# Reshaping a minibinder against a Nitrososphaerota nucleotidyltransferase

The target is a nucleotidyltransferase family protein from Nitrososphaerota, possibly a single domain of it.

Target sequence: MTQALILAGGRGERLRPITDYVPKPLVPLDNIPLLEWQLRYLQQFDIYDVVICAGYKTELIQNFLNRGRYSQVNISVESEPLGTGGAIKNAANYIHDEFYVLNGDIITDIDINLIKHNHVASVPLRTQFGTLNIKGDSIVEFNEKQIIKDRWINAGIYHFGTDVLKDLPIKGDIERTLFPVWAQKGKLKVAKFPNAKWYSIDSFKDLHKCSSHVRDIITPKSPY

Starting binder, 64 residues: MSLEELIDILFKELFEGRSKDGPSDDELEKLFRRYLEENGIDEDDREEMELVYKFFQQALRLYF

Modelled complex:
């Protein structure tokens, strides 16, 4: 049975004042908590063994899980900010075998089954503006599309086995610790999703933009 | 009025049953805007203020 970790350790400073009272996983997106959208996403792929990595207002997260038919979902509590790598290592006692890692601020239609062992999901880099190809002082191409072909970003979904745990830091971000080392050793692969819908929720403007699309991105199998 | 006081009012409305004498949605919006002003939250971006209030109302309805 495949497990997933949701990395939800941040305080959500850009979502104040709401996050003074409600942890970021419980901030609503189109009237449904962000965390619940991610749980529904995982359920589309029959992933029910989920661990939430969190450290801020975790009692509220536990209450939500208990009331929302998610009482089997575990919380790995961080007593201090551990970073993304430290959060996964802190959850090691919940991990039995291969597992996915999902950043707690993403909304996407990426097919998680296409992310193979030691792969990091990736989507194209987007820009707010069109771009120029320039040679010397000459403009040689106008690119009006906001998607930059052949530039790929970390989409925040990973697939690992338990051997990753020994290389993770007690404290630190996986992106600054394990990922550079494993990349240099050829141990990290990429799963590319050029046509995926993908949102990173960090601000109220992100919430607003995603709110008009989230029901087209995540189709619930059953009401929750 | 502070946000804690606003939450206390809404907690009573959500968990003890809504009374006909409780604040209306318009009164809640006025209290929230007053909270932002009293706490020095930047009002230069009116669109941002409206988004904050919208999601705050959703959070209050879900949890308090």
């Amino acid at each position: 049975m495949t497990q997933a970790l949701i990395l939800a350790g941040g305080r959500g400073e850009r979502l104040r004042p709401i996050t003074d009272y409600v942890p970021k996983p419980l901030v609503p997106l189109d009237n449904i908590p962000l965390l619940e959208w991610q749980l529904r996403y995982l359920q589309q792929f029959d992933i029910y063994d989920v661990v939430i990595c969190a450290g801020y207002k975790t009692e509220l997260i536990q209450n939500f899980l208990n009331r929302g038919r998610y009482s089997q979902v575990n919380i790995s509590v961080e007593s201090e900010p551990l970073g993304t790598g430290g959060a996964i290592k802190n959850a090691a006692n919940y991990i039995h075998d291969e597992f996915y890692v999902l950043n707690g601020d993403i909304i996407t239609d990426i097919d998680i089954n296409l992310i193979k062992h030691n792969h990091v999901a990736s989507v194209p880099l987007r820009t707010q503006f069109g771009t120029l190809n320039i040679k010397g002082d000459s403009i040689v191409e106008f690119n009006e599309k906001q998607i930059i072909k052949d530039r790929w970003i970390n989409a925040g979904i990973y697939h690992f086995g338990t051997d990753v745990l020994k290389d993770l830091p007690i404290k630190g971000d996986i992106e600054r610790t394990l990922f550079p080392v494993w990349a240099q050793k050829g141990k990290l692969k990429v799963a590319k999703f050029p046509n995926a819908k993908w949102y990173s929720i960090d601000s109220f403007k992100d919430l607003h933009k995603c709110s008009s699309h989230v029901r087209d991105i995540i189709t619930p199998k059953s009401p929750y | 009025m502070s946000l804690e006081e606003l939450i206390d009012i809404l907690f009573k409305e959500l968990f003890e049953g809504r009374s006909k004498d409780g604040p209306s949605d318009d009164e809640l919006e006025k209290l929230f805007r007053r909270y932002l002003e009293e706490n020095g939250i930047d009002e230069d971006d009116r669109e941002e203020m409206e988004l904050v209030y919208k999601f705050f109302q959703q959070a209050l309805r879900l949890y308090f």

The site combined the target's Pro17 to Pro33 stretch with its helical residues Phe204, Leu207 and His208. The binder met it mainly through helix 3, with helix 1 alongside. Every structure and outcome here was computed, not measured. Each mutant was built on and compared with the template, the best design so far.

## 1. Glu4Lys/Val52Ile

Think of Glu4Lys/Val52Ile as a predicted upgrade to binding. Ile52, in helix 3, kept valine's contacts with target Pro17 and Phe204, and its extra carbon may have filled that hydrophobic space better. Position 4, in helix 1, went from grazing target Tyr21 to grazing Asp20, while binder Lys54 gained a hydrogen bond to target His208. Neither mutation was tested alone, and both entered the template.

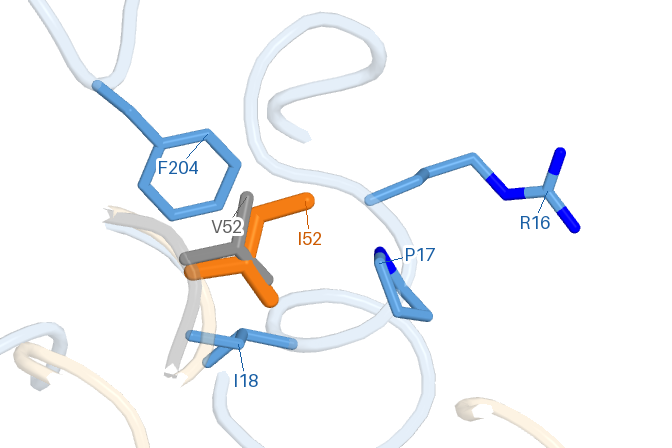
Val52Ile near target Pro17, Ile18 and Phe204, with the old side chain gray, the new one orange and target residues blue. The close-ups each come from a single predicted structure, whose polar contacts are dashed; the description keeps to bonds found in a majority of the models.

## 2. Ile7Leu

Against the target, Ile7Leu was predicted to perform on par with the template, which was kept. Either isomer packed against target Pro17 from helix 1. Binder Asp8 gained a backbone hydrogen bond to target Tyr21, perhaps offsetting the loss of binder Leu51's contacts with target Phe204 and Lys205, and of the Lys54 hydrogen bond.

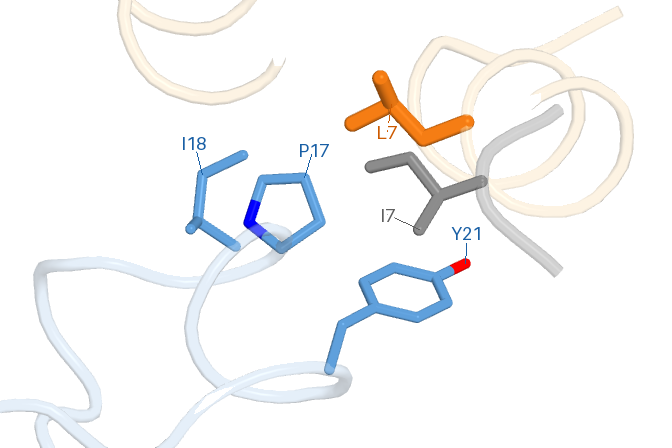
Ile7Leu beside target Pro17, Ile18 and Tyr21.

## 3. Asp42Ser/Phe55Val

With Asp42Ser/Phe55Val installed, the design was predicted to be a superior binder. In helix 3, Phe55 had lain against target Phe204, Leu207 and His208, whereas Val55 touched Ile18 and Phe204. The smaller side chain may have let the binder settle differently, since its Phe15 now reached target Tyr21. Loop position 42 made no steady contact as either residue, though its contribution could not be excluded. Both mutations were carried forward.

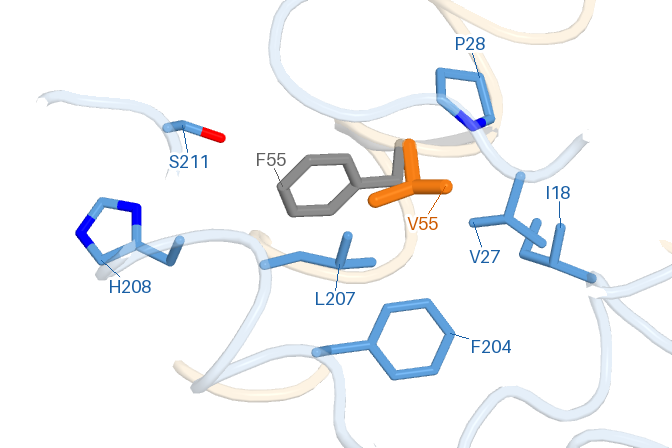
Phe55Val among target Ile18, Phe204, Leu207 and His208.

## 4. Asp21Gly/Ala59Met

In the model, Asp21Gly/Ala59Met appeared to leave the binder far better at binding. Ala59, in helix 3, had reached only target Pro28, but the long, flexible methionine also covered Tyr21 and Val22, plausibly filling a hydrophobic gap. Binder Asp8 traded its contacts with target Tyr21 for a salt bridge to Arg16, and binder Phe11 settled onto target Pro17. Binder position 21, in helix 1, had no steady contact before or after, and its share of the gain was unknown. This pair joined the template.

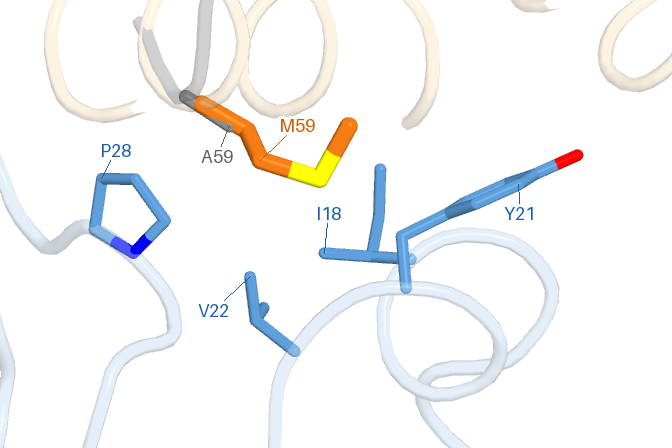
Ala59Met against target Tyr21, Val22 and Pro28.

## 5. Ile7Leu

The predicted affinity of Ile7Leu, set against the updated template, came out behind. Leu7 touched target Tyr21 as well as Pro17, but binder Val55 lost its contact with target Leu207. Because the same mutation had been neutral earlier, its cost probably depended on the surrounding interface. Ile7 stayed.

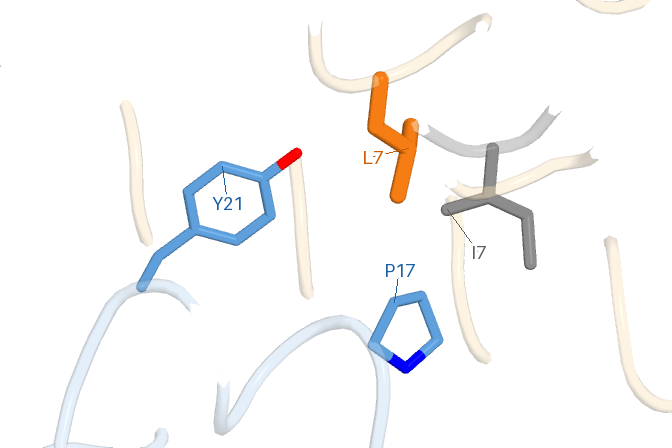
Ile7Leu near target Pro17 and Tyr21, with the old binder laid onto the new pose.

## 6. Lys4Glu/Gln58Arg

Think of Lys4Glu/Gln58Arg as a large predicted downgrade, with no reliable placement of the binder on the target. Lys4 had only brushed target Arg16, whereas Gln58, in helix 3, had packed against target Pro28 and Asn31 and hydrogen-bonded to the Asn31 backbone. A longer, charged arginine might not fit there, but the two mutations could not be separated. Neither was kept.

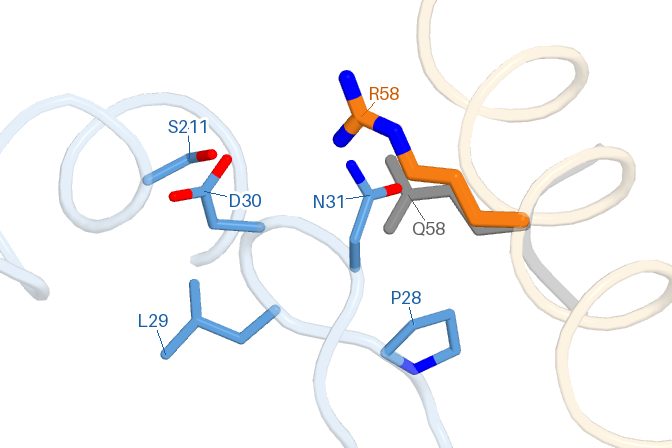
Gln58Arg near target Pro28, Asp30 and Asn31.

## 7. Phe11Leu/Met59Leu

Phe11Leu/Met59Leu was predicted to perform far worse than the template and was dropped. Leu11, in helix 1, left target Pro17 for Ile18 and Tyr21. Leu59 kept target Val22 and Pro28 but exchanged Tyr21 for Ile18, and the Asp8 salt bridge disappeared. Both replacements were hydrophobic, suggesting that shape mattered at one or both positions.

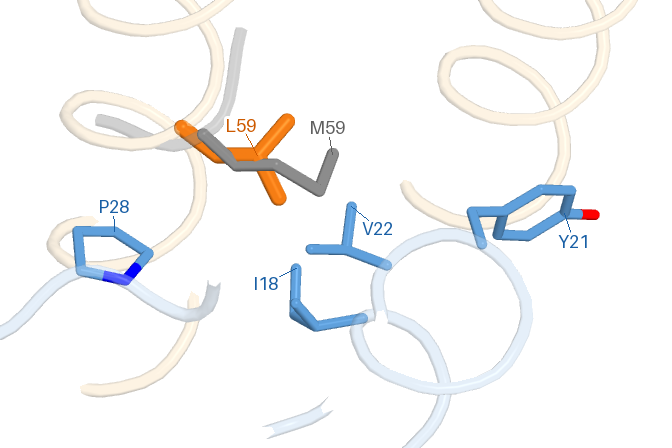
Met59Leu among target Ile18, Tyr21, Val22 and Pro28.

## 8. Glu48Asp

With Glu48Asp installed, the binder was predicted to be far inferior, so Glu48 stayed. This helix 3 residue had made no steady target contact, and aspartate merely grazed target Lys205, which explained little. Farther away, binder Asp8 and Phe11 shifted from target Arg16 and Pro17 to Tyr21. Aspartate favors helices less than glutamate does and may have disturbed the binder's own structure.

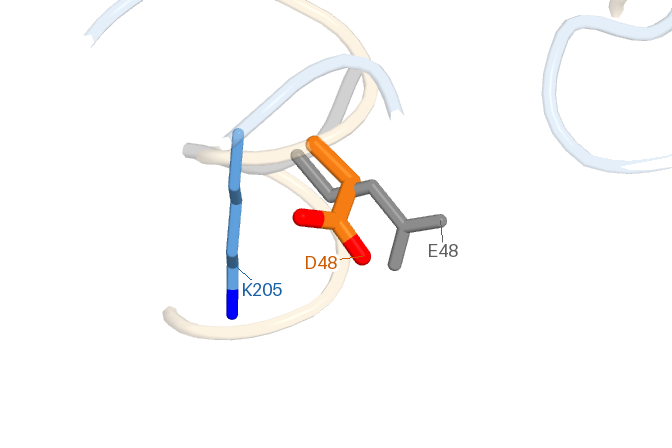
Glu48Asp near target Lys205.

## 9. Ile52Gly

In the model, Ile52Gly appeared to leave the binder far worse at binding. Isoleucine's packing against target Pro17 and Phe204 gave way to faint contact with Ile18 and Phe204. Binder Leu3 moved onto target Pro17 and Phe204, but the Asp8 salt bridge was lost. Glycine probably both left a cavity and loosened helix 3. The template was unchanged.

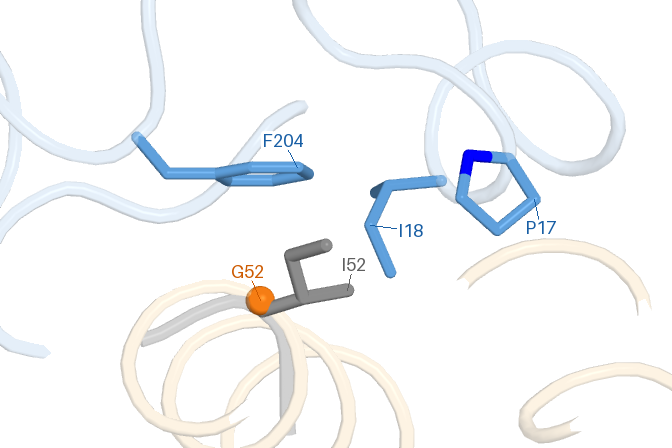
Ile52Gly beside target Pro17, Ile18 and Phe204.

## 10. Asp8Glu/Lys54Arg

The computed affinity of Asp8Glu/Lys54Arg came out far behind the template's, and the pair was discarded. Glu8 rested against target Tyr21 instead of forming aspartate's salt bridge to Arg16, while Arg54, in helix 3, lost lysine's light touch on target His208. Both charges were preserved, so side-chain length or shape was the likelier problem.

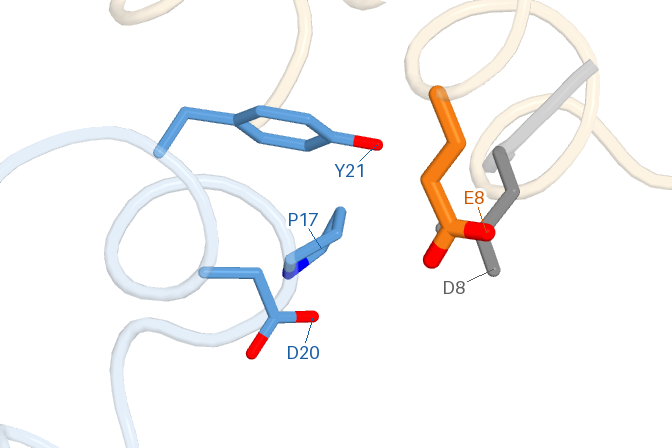
Asp8Glu near target Pro17, Asp20 and Tyr21, with the old binder laid onto the new pose.

## 11. Lys12Arg/Tyr63Phe

Think of Lys12Arg/Tyr63Phe as neutral for predicted binding. Position 12, in helix 1, only skimmed target Tyr21 either way. Tyr63, in helix 3, had packed against target Val22 and Leu26 and hydrogen-bonded to the Leu26 backbone. Phe63 gave up that bond but lay against target Leu26 and Pro33, suggesting that the ring mattered more than the hydroxyl. The template was retained.

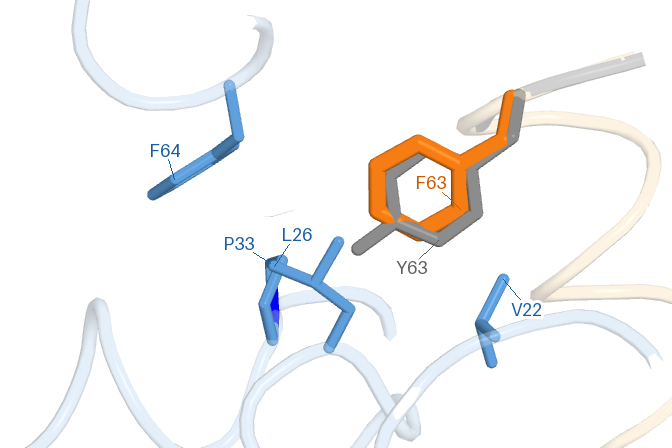
Tyr63Phe near target Val22, Leu26 and Pro33.

## 12. Phe15Tyr/Phe56Tyr

Against the target, Phe15Tyr/Phe56Tyr was predicted to fare far worse than the template. Position 15, in helix 1, lost its packing against target Tyr21, and position 56, in helix 3, kept only a trace of its contact with target Ile18. The Asp8 salt bridge also vanished. One or both added hydroxyls may have been hard to accommodate in nonpolar surroundings, and both phenylalanines stayed.

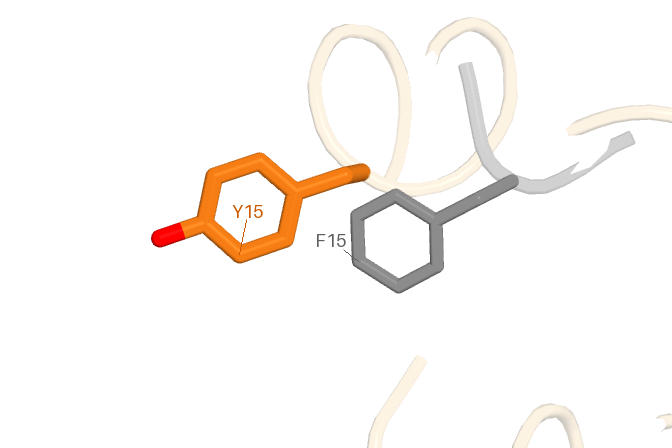
Phe15Tyr with the old binder laid onto the new pose and no target residue close enough to draw.

## 13. Ile52Ala/Tyr63Ser

With Ile52Ala/Tyr63Ser installed, the design was predicted to be a much poorer binder and was set aside. Ala52 held target Phe204 but lost Pro17. Ser63 lost target Val22 and Leu26, hydrogen bond included, and only grazed Arg67. The result fit a need for bulk at these positions, without showing which loss cost more.

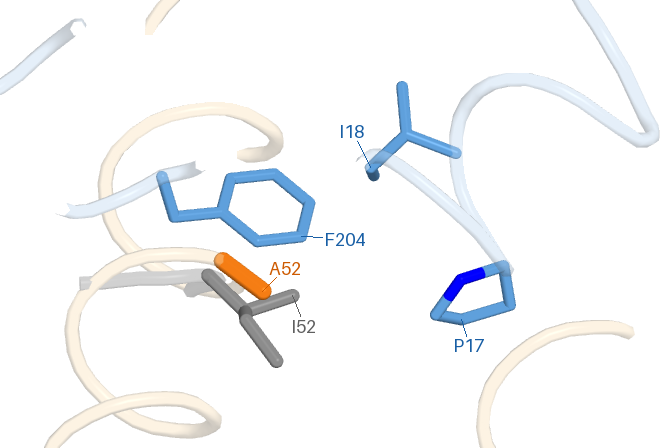
Ile52Ala beside target Pro17, Ile18 and Phe204.

## 14. Pro23Val

In the model, Pro23Val appeared to leave the binder better at binding, and it entered the template. Neither residue at this loop position made steady contact with the target, so contacts did not explain the gain. Removing proline's backbone constraint may have helped the binder's helices sit favorably.

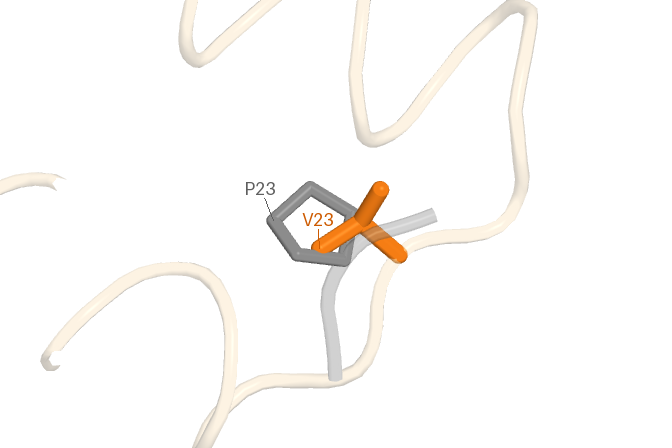
Pro23Val with no target residue close enough to draw.

## 15. Asp8Lys/Phe64Met

The predicted affinity of Asp8Lys/Phe64Met fell far behind the template's, and neither mutation was kept. Lys8 made no steady contact, as might be expected of a positive charge replacing the partner of target Arg16. At the binder's C-terminus, Met64 lost phenylalanine's slight contact with target Val22. The charge reversal was a plausible cause but was not isolated.

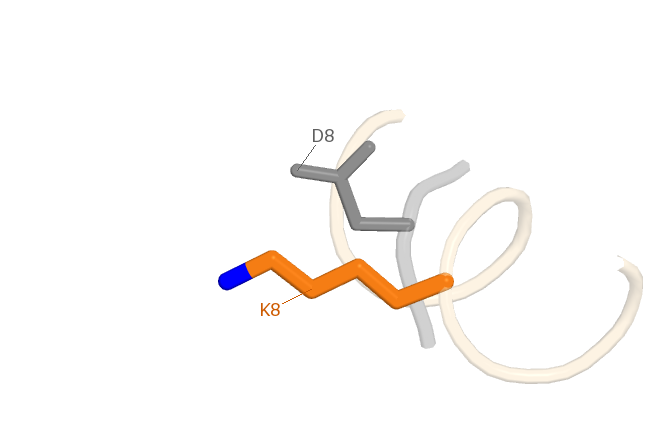
Asp8Lys with the old binder laid onto the new pose and no target residue close enough to draw.

## What this target wants

The best design was mutant 14, carrying Glu4Lys/Asp21Gly/Pro23Val/Asp42Ser/Val52Ile/Phe55Val/Ala59Met. It was predicted to bind far better than the starting design, with a confidently modelled interface.

Final sequence: MSLKELIDILFKELFEGRSKGGVSDDELEKLFRRYLEENGISEDDREEMELIYKVFQQMLRLYF

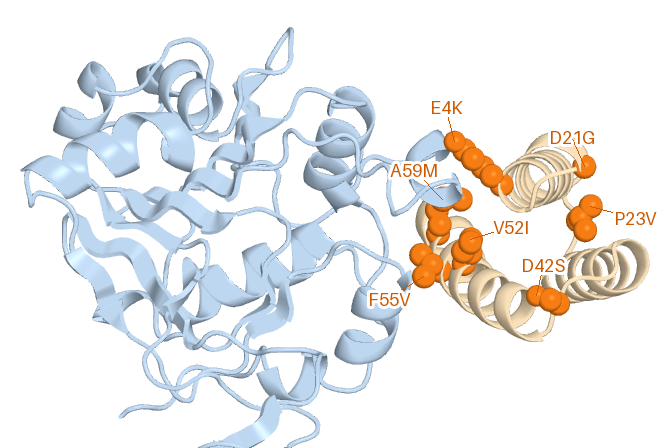
The final complex, with the target pale blue, the binder pale orange and side chains that differ from the start as orange spheres.

The predictions favored a closely fitted hydrophobic face on helix 3. Binder Leu51 and Ile52 covered target Phe204, with Ile52 also reaching Pro17, and a compact Val55 sat among target Ile18, Pro28, Phe204 and Leu207. Binder Phe56 met target Ile18, a long Met59 spanned target Tyr21, Val22 and Pro28, and binder Leu62 lay against target Pro28 and Pro33. An aromatic ring at binder position 63 covered target Leu26.

On helix 1, they favored Ile7 and Phe11 against target Pro17, and Phe15 against target Tyr21. The preferred polar contacts joined binder Asp8 to target Arg16, and binder Gln58 to the backbone of target Asn31.

The predictions argued against glycine at binder position 52, aspartate at 48 and, in the later template, leucine at 7. On evidence from paired mutations only, they also discouraged shrinking position 63, lengthening or reversing Asp8, arginine at 58, leucine at 11 or 59, and tyrosine at 15 or 56.